Researcher: A glutamine near the N terminus of the target, a DUF559 domain-containing protein, faces the second and third helices of this 89-residue minibinder.

The target sequence: MNYPKYLAVQLQEYPEIPVPHFEYRFHETRKWRFDLAFPDQHLAVEIEGGIWQYGRHNRASTFIKDMEKYNNACMLGWHLLRFSTEMVRNGEARKQIKQFMESTNGR

The starting binder: MSEETAEAFRRLRELIQSLIERSDGEMAAFLRLALEDNDENVALYERLDAEKKSPESEDDLEEVERGLRKIEREFEIKKELMEEIEREL

Folding the sequences together gives this model.
Amino acid sequence: MNYPKYLAVQLQEYPEIPVPHFEYRFHETRKWRFDLAFPDQHLAVEIEGGIWQYGRHNRASTFIKDMEKYNNACMLGWHLLRFSTEMVRNGEARKQIKQFMESTNGR
Amino acid sequence: MSEETAEAFRRLRELIQSLIERSDGEMAAFLRLALEDNDENVALYERLDAEKKSPESEDDLEEVERGLRKIEREFEIKKELMEEIEREL
């Protein structure tokens, strides 16, 4: 299941939320990418877990690289939300993204 | 709206309906929400496309065109996801 696209389709029910960018490259020189990005809001979204954790996220080197990536995103001014695949399926991810968008619109 | 665009909307709608019939639980609920959003966007697309022919100002035309592009982008994301789901079922 492509969870970034799954989440993007869920978000389409909210007309005020812009269309996200997928696999968004945020660093000048490093090959880091966010699963979803809303650049005008400086919001990055990462979806973690599922079958990919055995191939991508279970190695010590991958864990340390994720820390470096997220710290650099923070230093570049990104807001970061991280969700499990279960949070995408049960609606918690879209709820928190909606809350973020409402708070950044001066609410 | 062009015949090509109308046909693309119909094909996606038919695909979503067929996937609903082959699904249950959370997936079926998600697909029903996607179908409702698709129907709303098709209706909005038709209205915006008609407004494009007689805009009240340059600002109105730009807003209408932004809306059309957003719906087209949402359509493509939905289409790509539904095709991926179809391959997994």
């Amino acid at each position: 299941m492509n969870y970034p696209k799954y989440l993007a389709v869920q978000l389409q029910e909210y007309p005020e939320i812009p269309v996200p960018h997928f696999e968004y490259r945020f660093h000048e020189t490093r090959k880091w990418r966010f699963d979803l990005a809303f650049p005008d809001q400086h919001l990055a979204v990462e979806i973690e877990g599922g079958i990919w954790q055995y191939g991508r996220h279970n190695r010590a080197s991958t864990f340390i690289k994720d820390m470096e990536k997220y710290n650099n995103a923070c230093m570049l001014g990104w807001h970061l939300l991280r969700f499990s695949t279960e949070m995408v399926r049960n609606g918690e991810a879209r709820k928190q993204i909606k809350q973020f968008m409402e708070s950044t619109n001066g609410r | 709206m062009s015949e090509e665009t109308a046909e693309a909307f119909r094909r996606l709608r038919e695909l979503i309906q067929s996937l609903i019939e082959r699904s249950d639980g959370e997936m079926a609920a998600f697909l029903r929400l996607a179908l409702e959003d698709n129907d709303e966007n098709v209706a909005l697309y038709e209205r915006l496309d008609a407004e494009k022919k007689s805009p009240e100002s340059e600002d109105d035309l730009e807003e209408v065109e932004r809306g059309l592009r957003k719906i087209e982008r949402e359509f493509e994301i939905k289409k790509e996801l539904m095709e991926e789901i179809e391959r997994e079922l």

Modeller: That is target Q12, on a helix that also presents K5, Y6 and V9. Every structure and binding outcome here is computed, with nothing measured. Each variant is compared with the working design, the best so far.

Researcher: What about E74D+K78G on binder helix 3? Both original residues hydrogen-bond to target Q12, E74 through its backbone, and K78 also lies against target V9.

Modeller: It is predicted to bind far worse, with no reliable placement on the target. Aspartate and glycine both favor helices less, so they may unsettle this stretch.

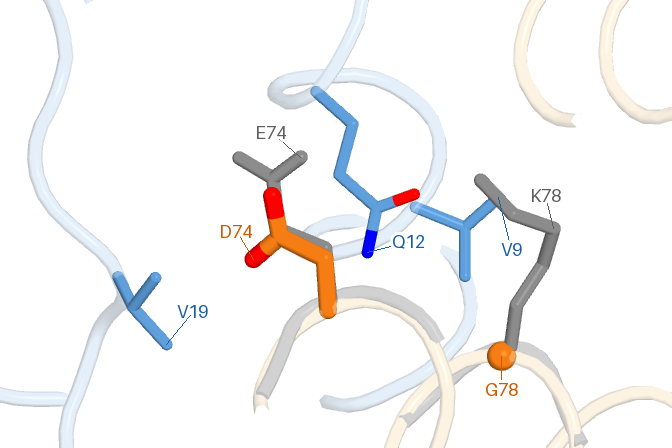
E74D+K78G with target V9, Q12 and V19, showing old side chains in gray, new ones in orange and target residues in blue. The close-ups each come from a single predicted structure, whose polar contacts are dashed; the text goes by what most predictions agree on, which may be fewer bonds.

Researcher: And E26S+E88K? Binder E26 forms a salt bridge with target R89, while binder E88 hydrogen-bonds to the backbone of target M1.

Modeller: The modelled interaction gets much weaker, and the binder's position becomes uncertain. Serine lacks the charge and lysine reverses it, so polar links on both helices are probably lost.

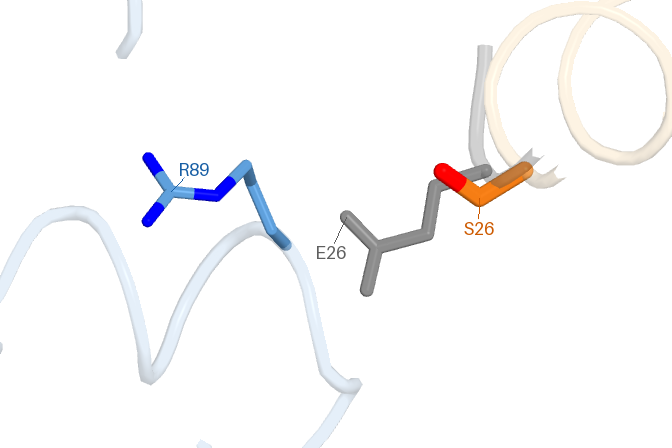
E26S with target R89.

Researcher: E74A+E80L replaces the glutamate against target Q12 and one paired with target K5. What happens?

Modeller: It ranks far worse, leaving no trustworthy contacts to read. Alanine offers less packing surface and leucine cannot form a salt bridge; either could be responsible.

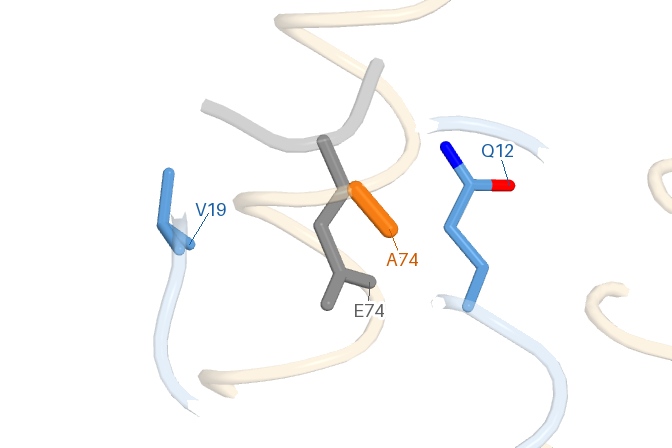
E74A with target Q12 and V19.

Researcher: How does K78R+I85L fare? The lysine meets target V9 and Q12, and the isoleucine rests on target M1.

Modeller: Predicted binding is much worse, and no dependable complex emerges. Charge and hydrophobicity are preserved, which hints at sensitivity to shape, but no contacts explain it.

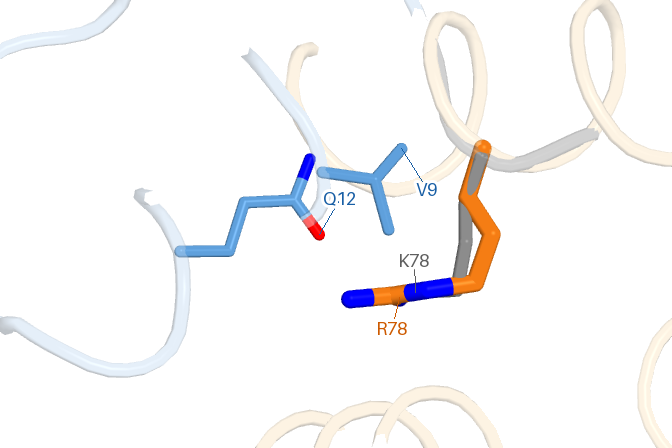
K78R with target V9 and Q12.

Researcher: Take E26K+R73F, at the partner of target R89 and an arginine lying against target V19.

Modeller: That ranks far worse, with the docking unresolved. Lysine would plausibly repel target R89, though the phenylalanine's share cannot be separated out.

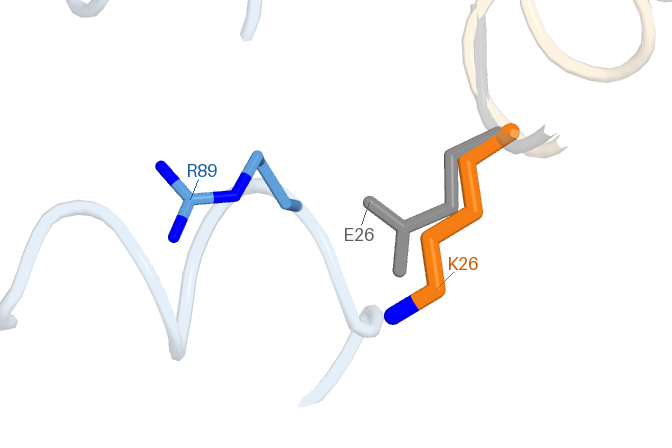
E26K with target R89.

Researcher: What does K78L+E80I do, given the lysine's contacts with target V9 and Q12 and the glutamate's bridge to target K5?

Modeller: It greatly weakens the modelled interaction, and the arrangement is unreliable. Neither new side chain can hydrogen-bond or pair with a charge, which may leave polar partners unsatisfied.

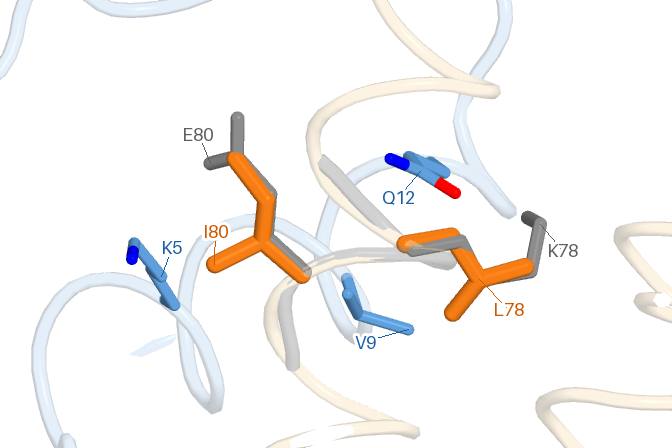
K78L+E80I with target K5, V9 and Q12.

Researcher: And D37L+R73Q? Binder D37, on helix 2, touches target Q12, and binder R73 touches target V19.

Modeller: This variant is predicted to bind far worse. Without a credible bound structure, contacts cannot show which replacement is responsible.

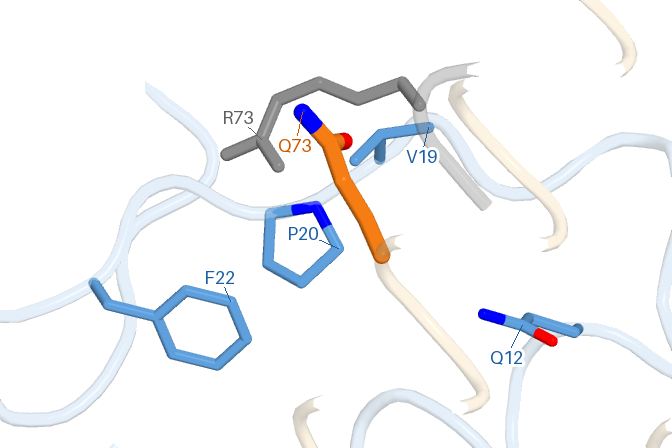
R73Q with target Q12, V19, P20 and F22.

Researcher: E74Q+I77R changes the glutamate beside target Q12 and the isoleucine against target F22. How does it rank?

Modeller: Far worse, and the binder has no clear seat. Putting a long, charged arginine where a hydrophobic side chain meets a ring may be costly, though the glutamine could contribute.

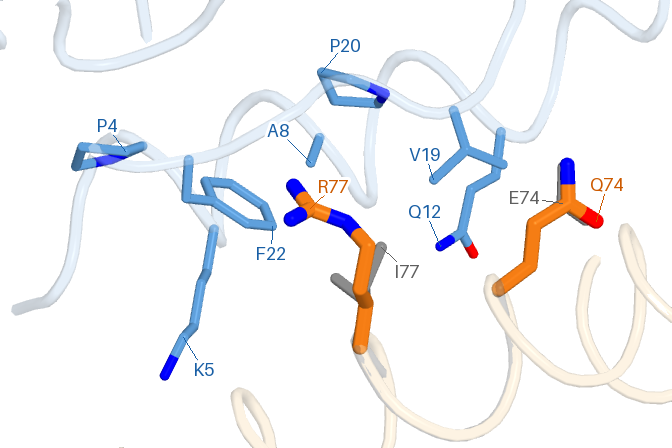
E74Q+I77R with target residues including K5, Q12, V19 and F22.

Researcher: What about E26A+E84Q? The first glutamate pairs with target R89; the second pairs with target K5 and hydrogen-bonds to target N2.

Modeller: The modelled interaction gets much weaker, with no firm geometry. Both replacements remove a negative charge facing a positive one, so lost salt bridges are a likely cause.

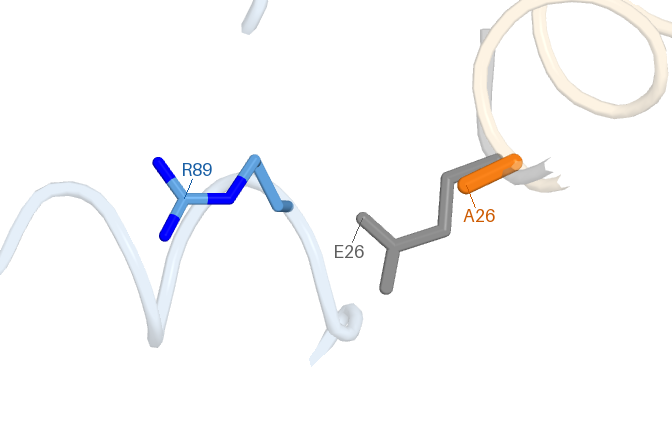
E26A with target R89.

Researcher: K78Y+E88Y puts tyrosines at the contact with target V9 and Q12 and at the hydrogen bond to target M1. What follows?

Modeller: It ranks far worse and cannot be placed with confidence. The bulky rings may fit poorly where flexible side chains sat.

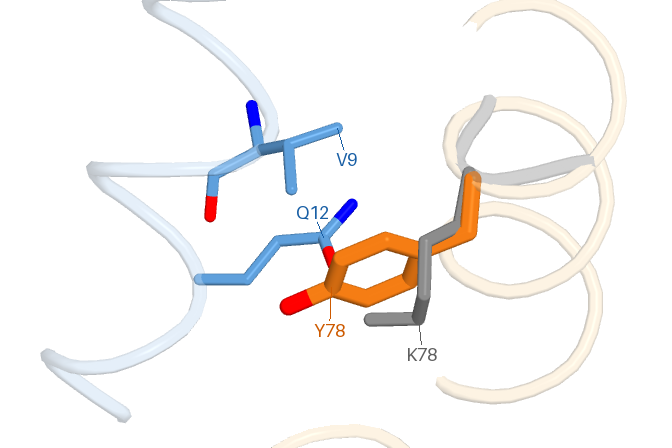
K78Y with target V9 and Q12.

Researcher: And D37L+L81I? The aspartate touches target Q12, while the original leucine nestles among target K5, Y6 and V9.

Modeller: Binding is predicted to be much worse, and the interface is undefined. Isoleucine branches nearer the backbone and might disturb that packing, but D37L also appears in an earlier weakened variant.

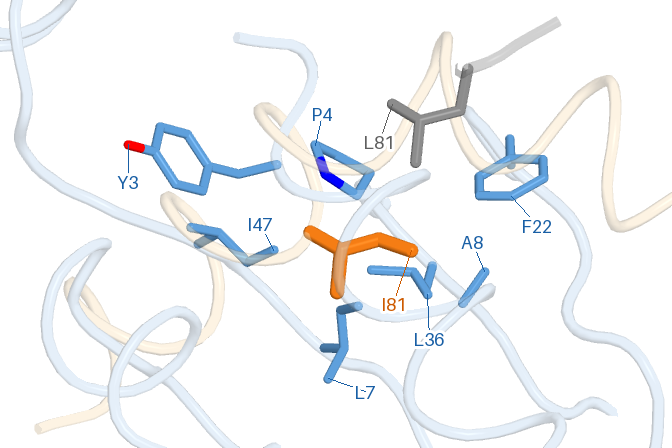
L81I with target residues including Y3, P4, L7, A8 and F22.

Researcher: How about R73Q+E74M, where the arginine lies on target V19 and the glutamate on target Q12?

Modeller: It is predicted to bind better and becomes the working design. Binder Q73 keeps the contact with target V19. Binder M74 lacks the backbone hydrogen bond but spreads across target V9, Q12 and V19, and binder I77 now also reaches target K5. A flexible, nonpolar methionine probably suits those valines better than a charged glutamate, although the gain belongs to the pair.

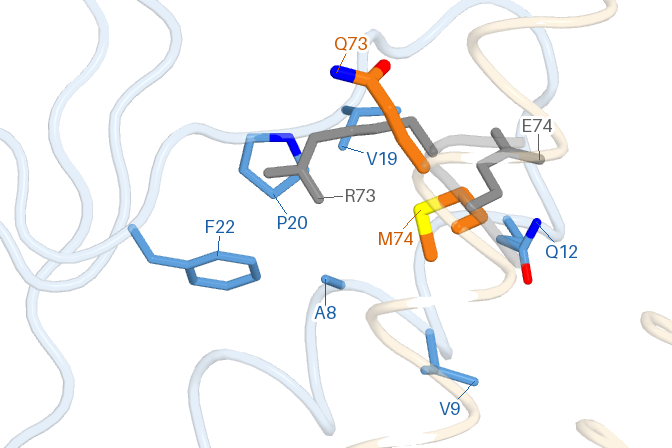
R73Q+E74M with target residues including V9, Q12 and V19.

Researcher: From there, what does E26D+Q73N do to the bridge with target R89 and the contact with target V19?

Modeller: The variant ranks far worse, and its placement is too doubtful to tell. Each side chain keeps its functional group but loses a carbon, suggesting that reach matters at one or both positions.

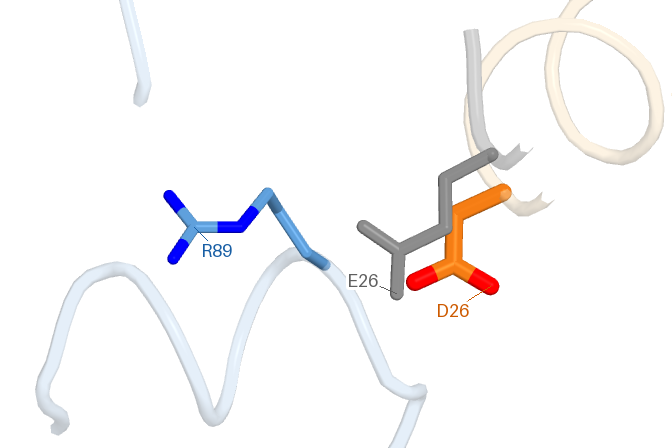
E26D with target R89.

Researcher: And D37V+K78S? In the working design, the aspartate only grazes target V9 and Q12, while the lysine rests on that valine and hydrogen-bonds to that glutamine.

Modeller: The modelled interaction gets stronger, so both replacements join the working design. Binder S78 hardly reaches either residue, but helix 2 engages more: its V37 sits against target Q12, its N41 hydrogen-bonds to the same residue, and its L33 meets target Q10. The small serine and nonpolar valine may together let helix 2 settle closer and take over the hydrogen bond.

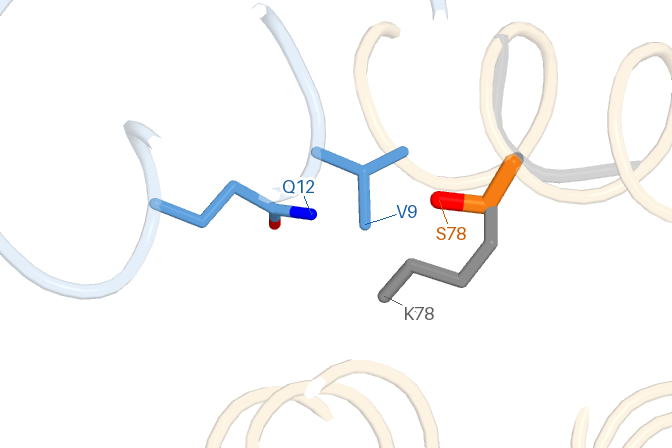
K78S with target V9 and Q12.

Researcher: What about F30I+N41R? Binder F30 covers target Y6, V9 and Q10, and binder N41 makes that hydrogen bond to target Q12.

Modeller: It is predicted to bind far worse, with no convincing bound arrangement. Isoleucine probably covers less than the ring, and arginine may be too long for the asparagine's role.

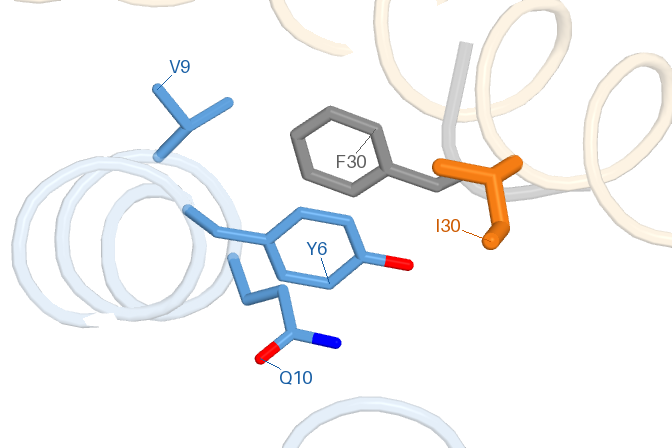
F30I with target Y6, V9 and Q10.

Researcher: E26Q+M27F changes the partner of target R89 and a binder methionine that just brushes target M1. How does it compare?

Modeller: It ranks far worse. Binder F27 does lie against target M1 and Y6, but binder Q26 only skims target Y6, R89 and N90, and binder L33 loses target Q10. The added aromatic packing apparently cannot offset these losses, including the salt bridge, or may itself shift the helix.

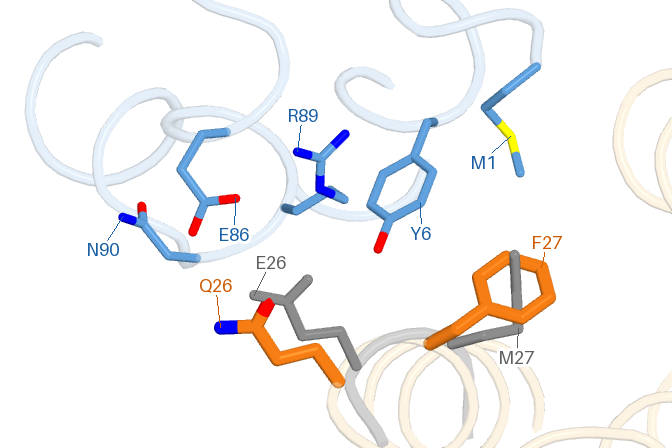
E26Q+M27F with target M1, Y6, E86, R89 and N90.

Researcher: And E26Q+M74A? The glutamate bridges to target R89, and the methionine now spans target A8, V9, Q12 and V19.

Modeller: The modelled interaction gets far weaker, and the docking is uncertain. Alanine would likely leave a gap over that patch while glutamine gives up the charge pairing.

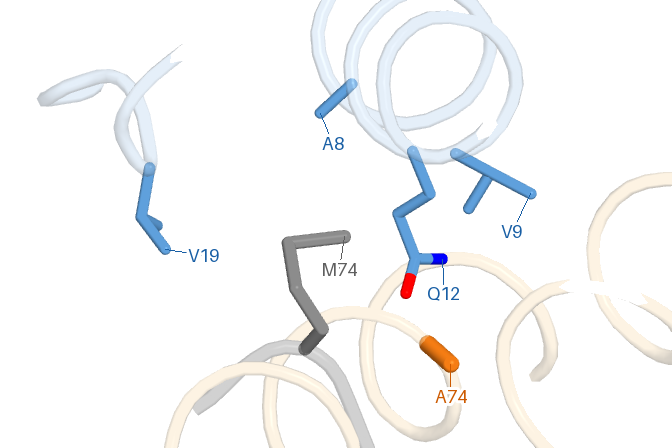
M74A with target A8, V9, Q12 and V19.

Researcher: Which design ranks best overall?

Modeller: The one carrying D37V+R73Q+E74M+K78S, which is predicted to bind better than the start and has a confidently modelled interface.

Its sequence: MSEETAEAFRRLRELIQSLIERSDGEMAAFLRLALEVNDENVALYERLDAEKKSPESEDDLEEVERGLRKIEQMFEISKELMEEIEREL

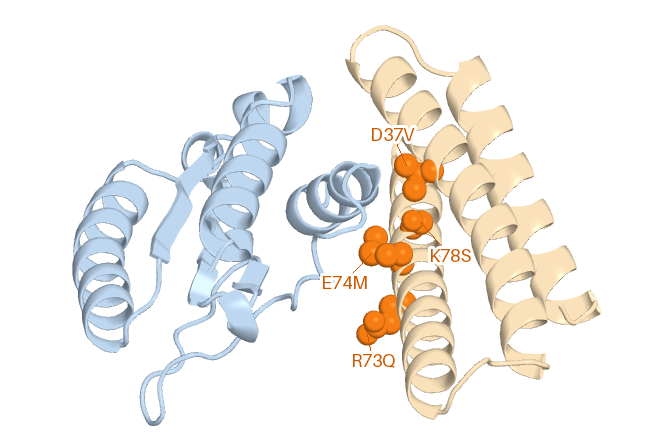
The final complex, with the target pale blue, the binder pale orange and side chains that differ from the start as orange spheres.

Researcher: So what does this target want from a binder?

Modeller: The predictions favor a largely nonpolar center: a long, flexible side chain like binder M74 over target A8, V9, Q12 and V19, flanked by the binder's aromatic F30 and aliphatic L33, I77 and L81. Around target Q12, they favor binder V37 for packing and N41 for hydrogen bonding, combined with a small S78.

At the edges, the favored design keeps its glutamates: binder E26 for target R89, binder E80 and E84 for target K5, and binder E88 for the backbone of target M1. Binder K70 hydrogen-bonds to the backbone of target P15 and I17, though no variant probes it.

The predictions argue against shortening, neutralizing or reversing binder E26, shrinking binder position 74, or placing leucine at binder position 37. Every variant pairs two replacements, however, so each preference at a single position remains an inference.